Side-chain swaps in a nanobody against LYR motif-containing protein 2

The target was LYR motif-containing protein 2 from Agaricomycetes.

Target sequence: MPSAPTLKHFILKQQVFDLYRYAIRASRVIPDPVTRRETVAWIRSEFERNKHVTDISLIEEKLKICRREIRQILPCP

Starting nanobody, numbered sequentially along the chain: QLQLVESGGGLVQAGGSMRLSCAASRNIHFYSMGWHRQAPGKQRELVAKIVGDNTDYADSVKGRFTISRDNTKNTVYLQMNSLKVEDTAVYYCAARRLLTDEVYWGQGTQVTVSS

The predicted pose of the binder on its target:
Amino acid sequence: MPSAPTLKHFILKQQVFDLYRYAIRASRVIPDPVTRRETVAWIRSEFERNKHVTDISLIEEKLKICRREIRQILPCP
Amino acid sequence: QLQLVESGGGLVQAGGSMRLSCAASRNIHFYSMGWHRQAPGKQRELVAKIVGDNTDYADSVKGRFTISRDNTKNTVYLQMNSLKVEDTAVYYCAARRLLTDEVYWGQGTQVTVSS
């Protein structure tokens, strides 16, 4: 059997990247430039902090939390 | 890293009003901000929470207390109306950084409601 990453792992990594891109794009509409800059920095630091996570169950849990919490603070598209 | 300083507490008569403030040392936009209280001999309990535009309140304070925030001043407020003796407690400001379990607490401010 190959020990290569599963299809699920690949799909999850794409979902993390898509969420990151969405969060950055949504932050661009923040009108206050200080808040906008700090929000982008916060998003980058949180994704960088988690980039080494490889446990599929942990990635799924973090994605669920991130989607819920990011939606609470970013403006509607 | 994040420092929280509460103010506005003191002595007030039952039925009165009081406004607490919590000044944060940094931007609070990506934090869940809240007020907790601890009465003598009791456990600390959540009073009110605000995340983005969403607010949540303990049943014992609904309709009497209002949490609000001003992100440009990095400040959260608790407006307390129709105060009761059982509202007597030390009130603590709390902040949780979203996406994490990092929680920061202020030192607390005493609120005493006399009959």

All structures and outcomes described here were computed, not measured.

The first design put serine in place of the nanobody's Thr100, in CDR3, and ranked worse than the starting sequence, which served as the baseline. Thr100 had only grazed the target's Glu46 and Arg49. The variant could not be placed reliably on the target, and such light contacts did not explain why one methyl group mattered.

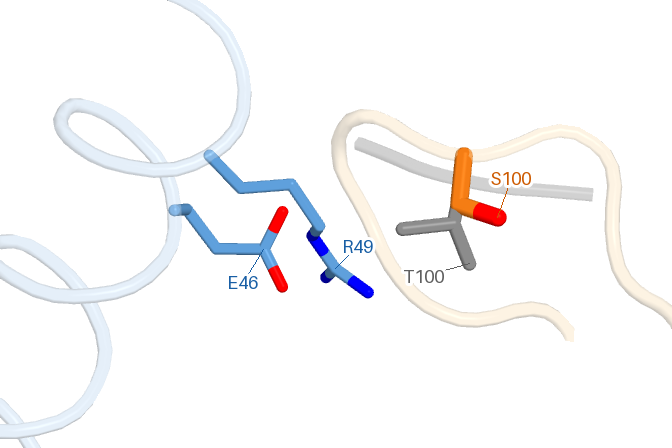
Serine in place of Thr100, with the old side chain gray, the new one orange, and target residues Glu46 and Arg49 blue. Here and below, any dashes link polar atoms that lie close in one sampled model; the text goes by what most predictions agree on, which may be fewer bonds.

Arginine in place of Leu99, also in CDR3, scored below the baseline. Leucine had packed against the target's Trp42, Glu46 and Cys66 while its backbone hydrogen-bonded to Glu69. No dependable pose emerged for the variant. Despite the nearby glutamates, this spot may have suited a compact nonpolar side chain better than a long, charged one.

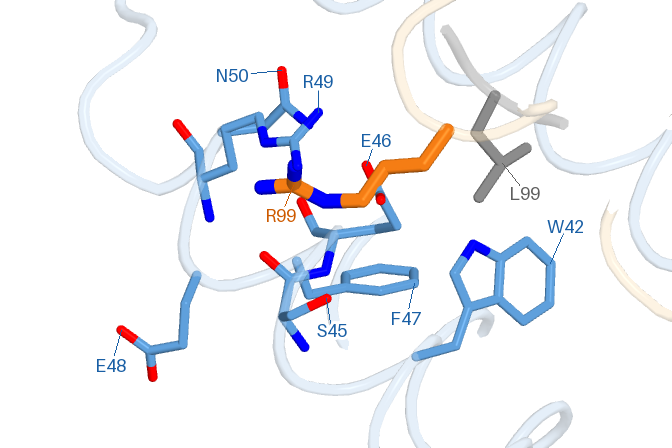
Arginine in place of Leu99, laid onto the earlier design's pose, with target residues including Trp42, Glu46 and Arg49.

Serine in place of Phe30 in CDR1, together with leucine in place of Val51 in CDR2, was predicted to be deleterious. Phe30 had rested on the target's Glu38 and Trp42, and Val51 on its Gln72. The new contacts were uncertain. Removing a ring from beside Trp42 was a plausible cost, but the two swaps could not be judged separately.

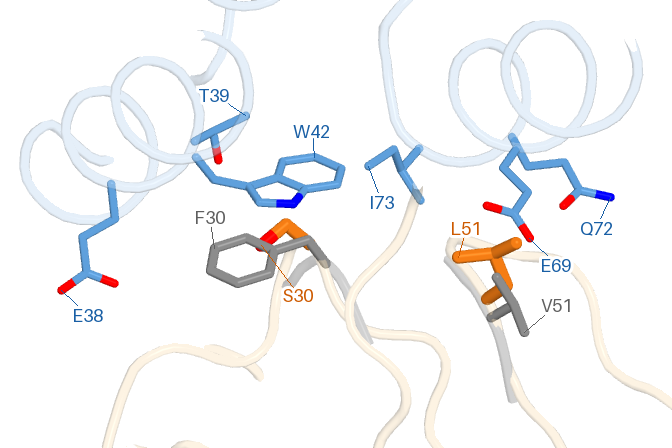
Serine in place of Phe30 and leucine in place of Val51, with target residues including Glu38, Trp42 and Gln72.

Phenylalanine in place of His29, in CDR1, was predicted to stabilize the complex greatly. Histidine had touched the target's Thr35, Thr39 and Ile73 and hydrogen-bonded to the Ile73 backbone. Phenylalanine gave up that bond, kept the packing and also reached Ile30 and Leu74, while the nanobody's Phe30 gained contact with the target's Thr39. Covering this largely hydrophobic patch with a nonpolar ring was apparently worth more than the hydrogen bond. This design became the baseline.

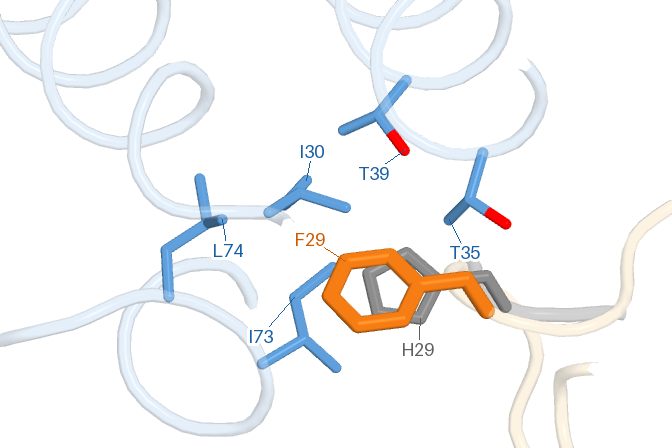
Phenylalanine in place of His29, with target residues Ile30, Thr35, Thr39, Ile73 and Leu74.

A design with lysine in place of Arg97 and serine in place of Asp101, both in CDR3, ranked far worse. In the baseline, Arg97 only brushed the target's Trp42 and Glu46, and Asp101 had no lasting contact with the target. The variant had no trustworthy pose, so the contacts left the drop unexplained.

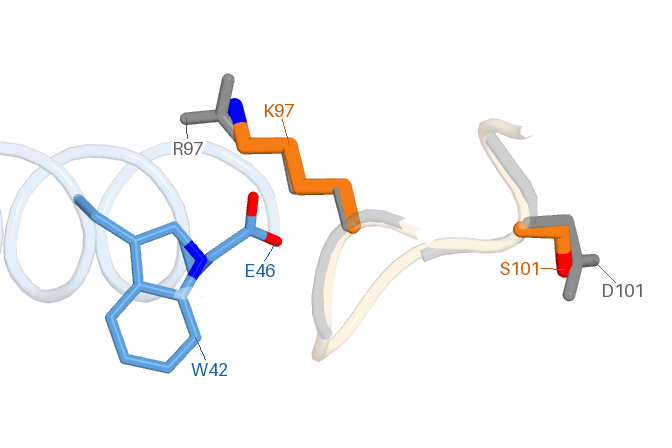
Lysine in place of Arg97 and serine in place of Asp101, laid onto the earlier design's pose, with target residues Trp42 and Glu46.

Phenylalanine in place of Leu99 was predicted to destabilize the complex severely. Leucine had fitted against the target's Trp42, Glu46 and Cys66, whereas the variant could not be positioned with confidence. Hydrophobicity alone seemed insufficient here, perhaps because a broad, rigid ring needed more room than the site offered.

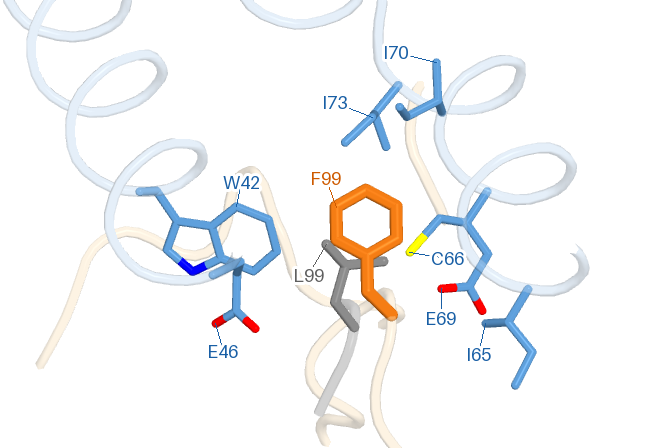
Phenylalanine in place of Leu99, with target residues including Trp42, Glu46, Cys66 and Glu69.

With isoleucine in place of Leu99 and valine in place of Thr100, the nanobody scored far below the baseline. Its placement was too uncertain to show what became of leucine's packing or threonine's light contact with the target's Glu46 and Arg49. Both swaps roughly preserved size, so the cost may have come from branching nearer the backbone at position 99, losing the hydroxyl at position 100, or both.

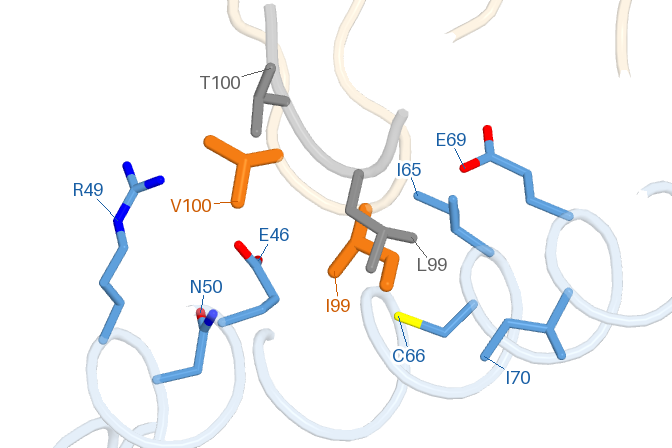
Isoleucine in place of Leu99 and valine in place of Thr100, with target residues including Glu46, Arg49, Cys66 and Glu69.

Histidine in place of Phe30, combined with lysine in place of Arg97, was predicted to be beneficial. Phe30 had contacted the target's Glu38, Thr39 and Trp42, and histidine kept only Trp42. Lysine settled against that same tryptophan, which arginine had merely skimmed, while the nanobody's Asn27 lost a hydrogen bond to the target's Glu38. Closer packing around Trp42 may have outweighed the losses. However, Lys97 had also appeared in the poorly ranked design with Ser101, and neither swap could be credited alone. Both were carried into the new baseline.

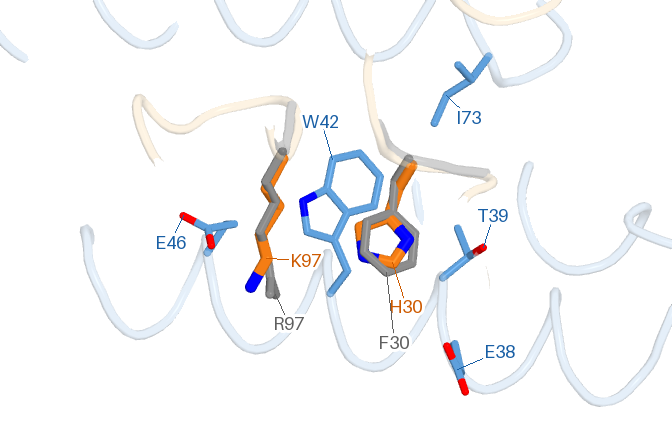
Histidine in place of Phe30 and lysine in place of Arg97, with target residues including Glu38, Thr39, Trp42 and Glu46.

Tyrosine in place of both Gly52 in CDR2 and Leu98 in CDR3 ranked far worse. Gly52 had lain just within reach of the target's Gln72 and Ile73. Leu98 had packed against Trp42, Glu69 and Ile73, with a backbone hydrogen bond to Trp42. Either large ring could have crowded the interface, though there was no reliable pose to confirm it.

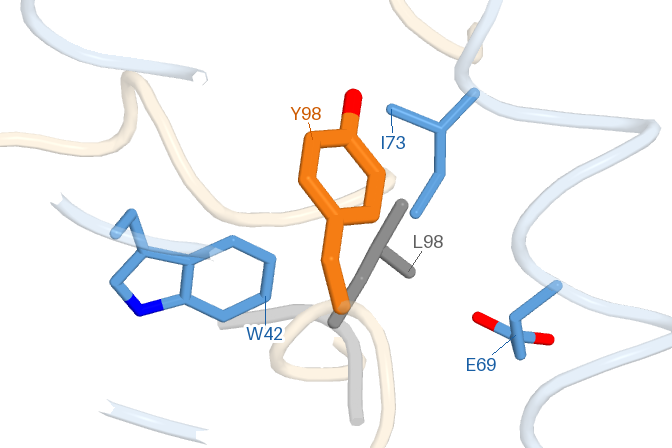
Tyrosine in place of Leu98, with target residues Trp42, Glu69 and Ile73.

The next design carried tyrosine in place of Phe29 and valine in place of His30, and it scored below the baseline. Tyrosine kept most of phenylalanine's contacts and hydrogen-bonded to the backbone of the target's Ile73, but lost Leu74. Valine touched Thr39 and Ile73 as well as Trp42. Elsewhere, the salt bridge from the nanobody's Glu102 to the target's Arg49 disappeared. As with His29, a polar ring may have suited the patch less well, although the second swap clouded that reading.

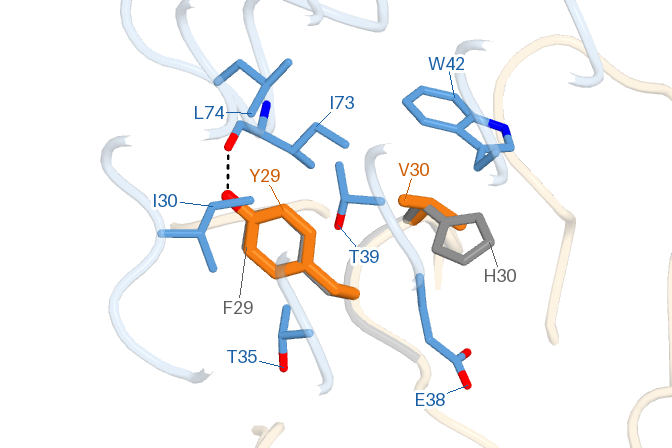
Tyrosine in place of Phe29 and valine in place of His30, with target residues including Thr39, Trp42, Ile73 and Leu74.

Threonine in place of Phe29 was predicted to be strongly deleterious. It retained only the target's Thr35, giving up Ile30, Thr39, Ile73 and Leu74. The nanobody's Arg26 gained a salt bridge to the target's Glu38, while its Glu102 lost the one to Arg49. Threonine was probably too short and polar to span the patch.

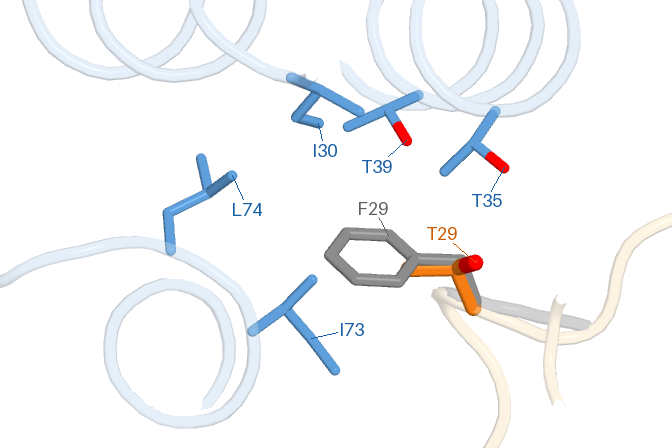
Threonine in place of Phe29, with target residues Ile30, Thr35, Thr39, Ile73 and Leu74.

Pairing arginine in place of Asn54, in CDR2, with glutamine in place of Leu98 gave a design that ranked far worse. Position 54 scarcely reached the target's Gln72 before or after. Glutamine kept leucine's contacts and added a hydrogen bond to Gln72, but the nanobody's Phe29 lost the target's Thr39, and the Glu102 salt bridge opened. Those losses, or the cost of partly burying a polar amide, may have outweighed the new bond, though neither swap was tested alone.

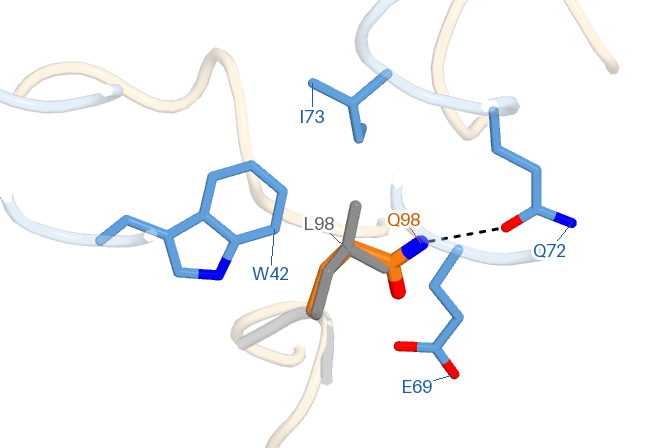
Glutamine in place of Leu98, with target residues Trp42, Glu69, Gln72 and Ile73.

Arginine in place of Leu99, tried again on the current baseline, scored far below it. Leucine by now contacted the target's Ile70 in addition to Trp42, Glu46 and Cys66. Arginine once more yielded no credible pose, consistent with a site that favored leucine's shape and nonpolar character.

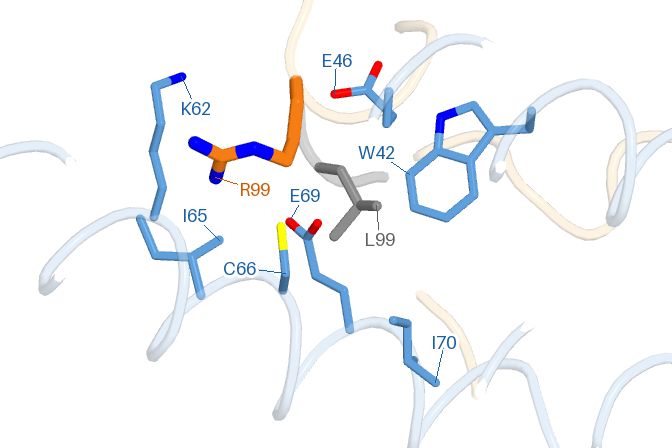
Arginine in place of Leu99, with target residues including Trp42, Glu46, Cys66 and Ile70.

Proline in place of Val51 was predicted to destabilize the complex greatly. It still leaned on the target's Gln72, yet the nanobody's Phe29 parted from the target's Thr39, and its Glu102 from Arg49. Proline's constrained backbone may have reshaped CDR2 and shifted how the other loops met the target.

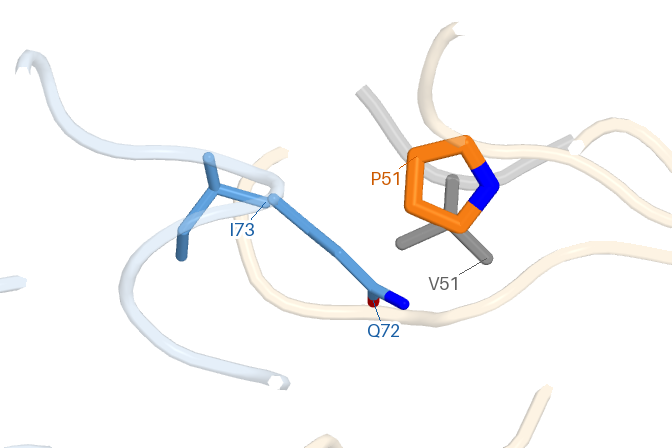
Proline in place of Val51, with target residues Gln72 and Ile73.

Tyrosine in place of Val51 ranked far worse than the baseline. Contact with the target's Gln72 survived, and the nanobody's Thr100 gained packing against Glu46. In CDR1, however, Asn27 lost its packing against the target's Thr35, and Phe29 lost Thr39 and Leu74. The larger side chain may have tilted that loop away from its patch.

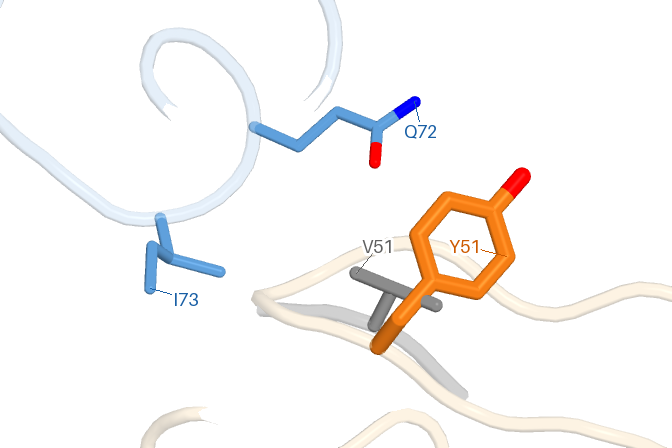
Tyrosine in place of Val51, with target residues Gln72 and Ile73.

Isoleucine in place of Gly52, with threonine in place of Arg96 in CDR3, was predicted to be highly deleterious. Gly52 had made only glancing contact with the target's Gln72 and Ile73, while Arg96 had formed a salt bridge with its Glu69. The variant's pose was unresolved. Added bulk at position 52 and lost charge at position 96 were both possible causes.

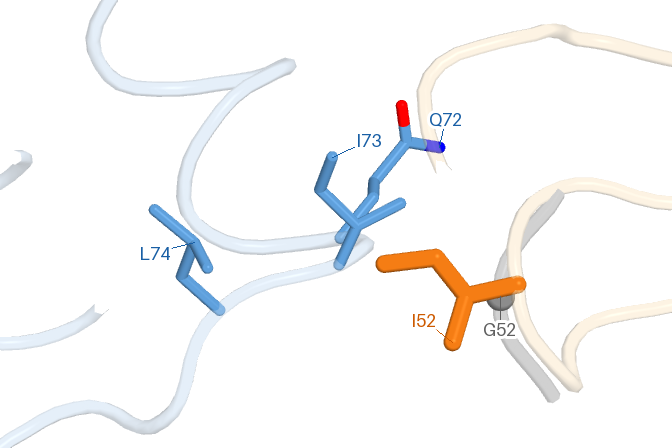
Isoleucine in place of Gly52, laid onto the earlier design's pose, with target residues Gln72, Ile73 and Leu74.

The best design overall had phenylalanine in place of His29, histidine in place of Phe30 and lysine in place of Arg97. It ranked far better than the start, and its interface was predicted with moderate confidence.

Final sequence: QLQLVESGGGLVQAGGSMRLSCAASRNIFHYSMGWHRQAPGKQRELVAKIVGDNTDYADSVKGRFTISRDNTKNTVYLQMNSLKVEDTAVYYCAARKLLTDEVYWGQGTQVTVSS

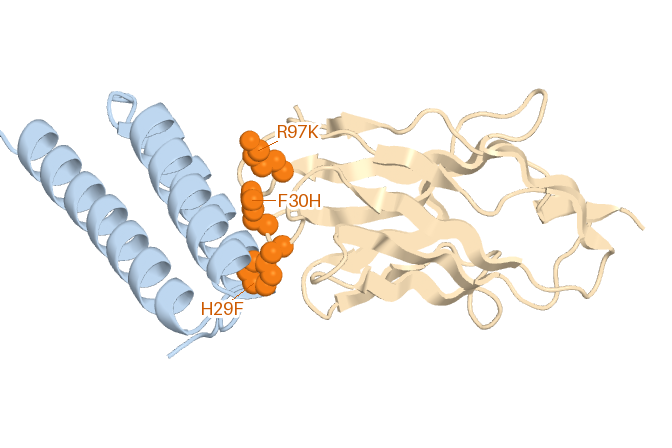
The whole final complex, with the target pale blue, the nanobody pale orange and the side chains that differ from the start as orange spheres.

The predictions favored a binder with a nonpolar aromatic ring at position 29, covering the target's Ile30, Thr35, Thr39, Ile73 and Leu74, and leucines at positions 98 and 99 against the helices bearing Trp42 and Glu69. The binder's His30 and Lys97 were favored as a pair beside Trp42. Around this core, the best design kept Arg96 and Glu102 for salt bridges to the target's Glu69 and Arg49, Asn27 for a hydrogen bond to Thr35, and small Val51 and Gly52 near Gln72.

The predictions argued against a small or polar residue at position 29, arginine or phenylalanine at 99, proline or tyrosine at 51, and serine at 100. Bulk at 52 and replacements for Leu98 also looked unfavorable, though only in paired swaps. Designs that gained a hydrogen bond or salt bridge while losing packing at position 29 consistently ranked worse.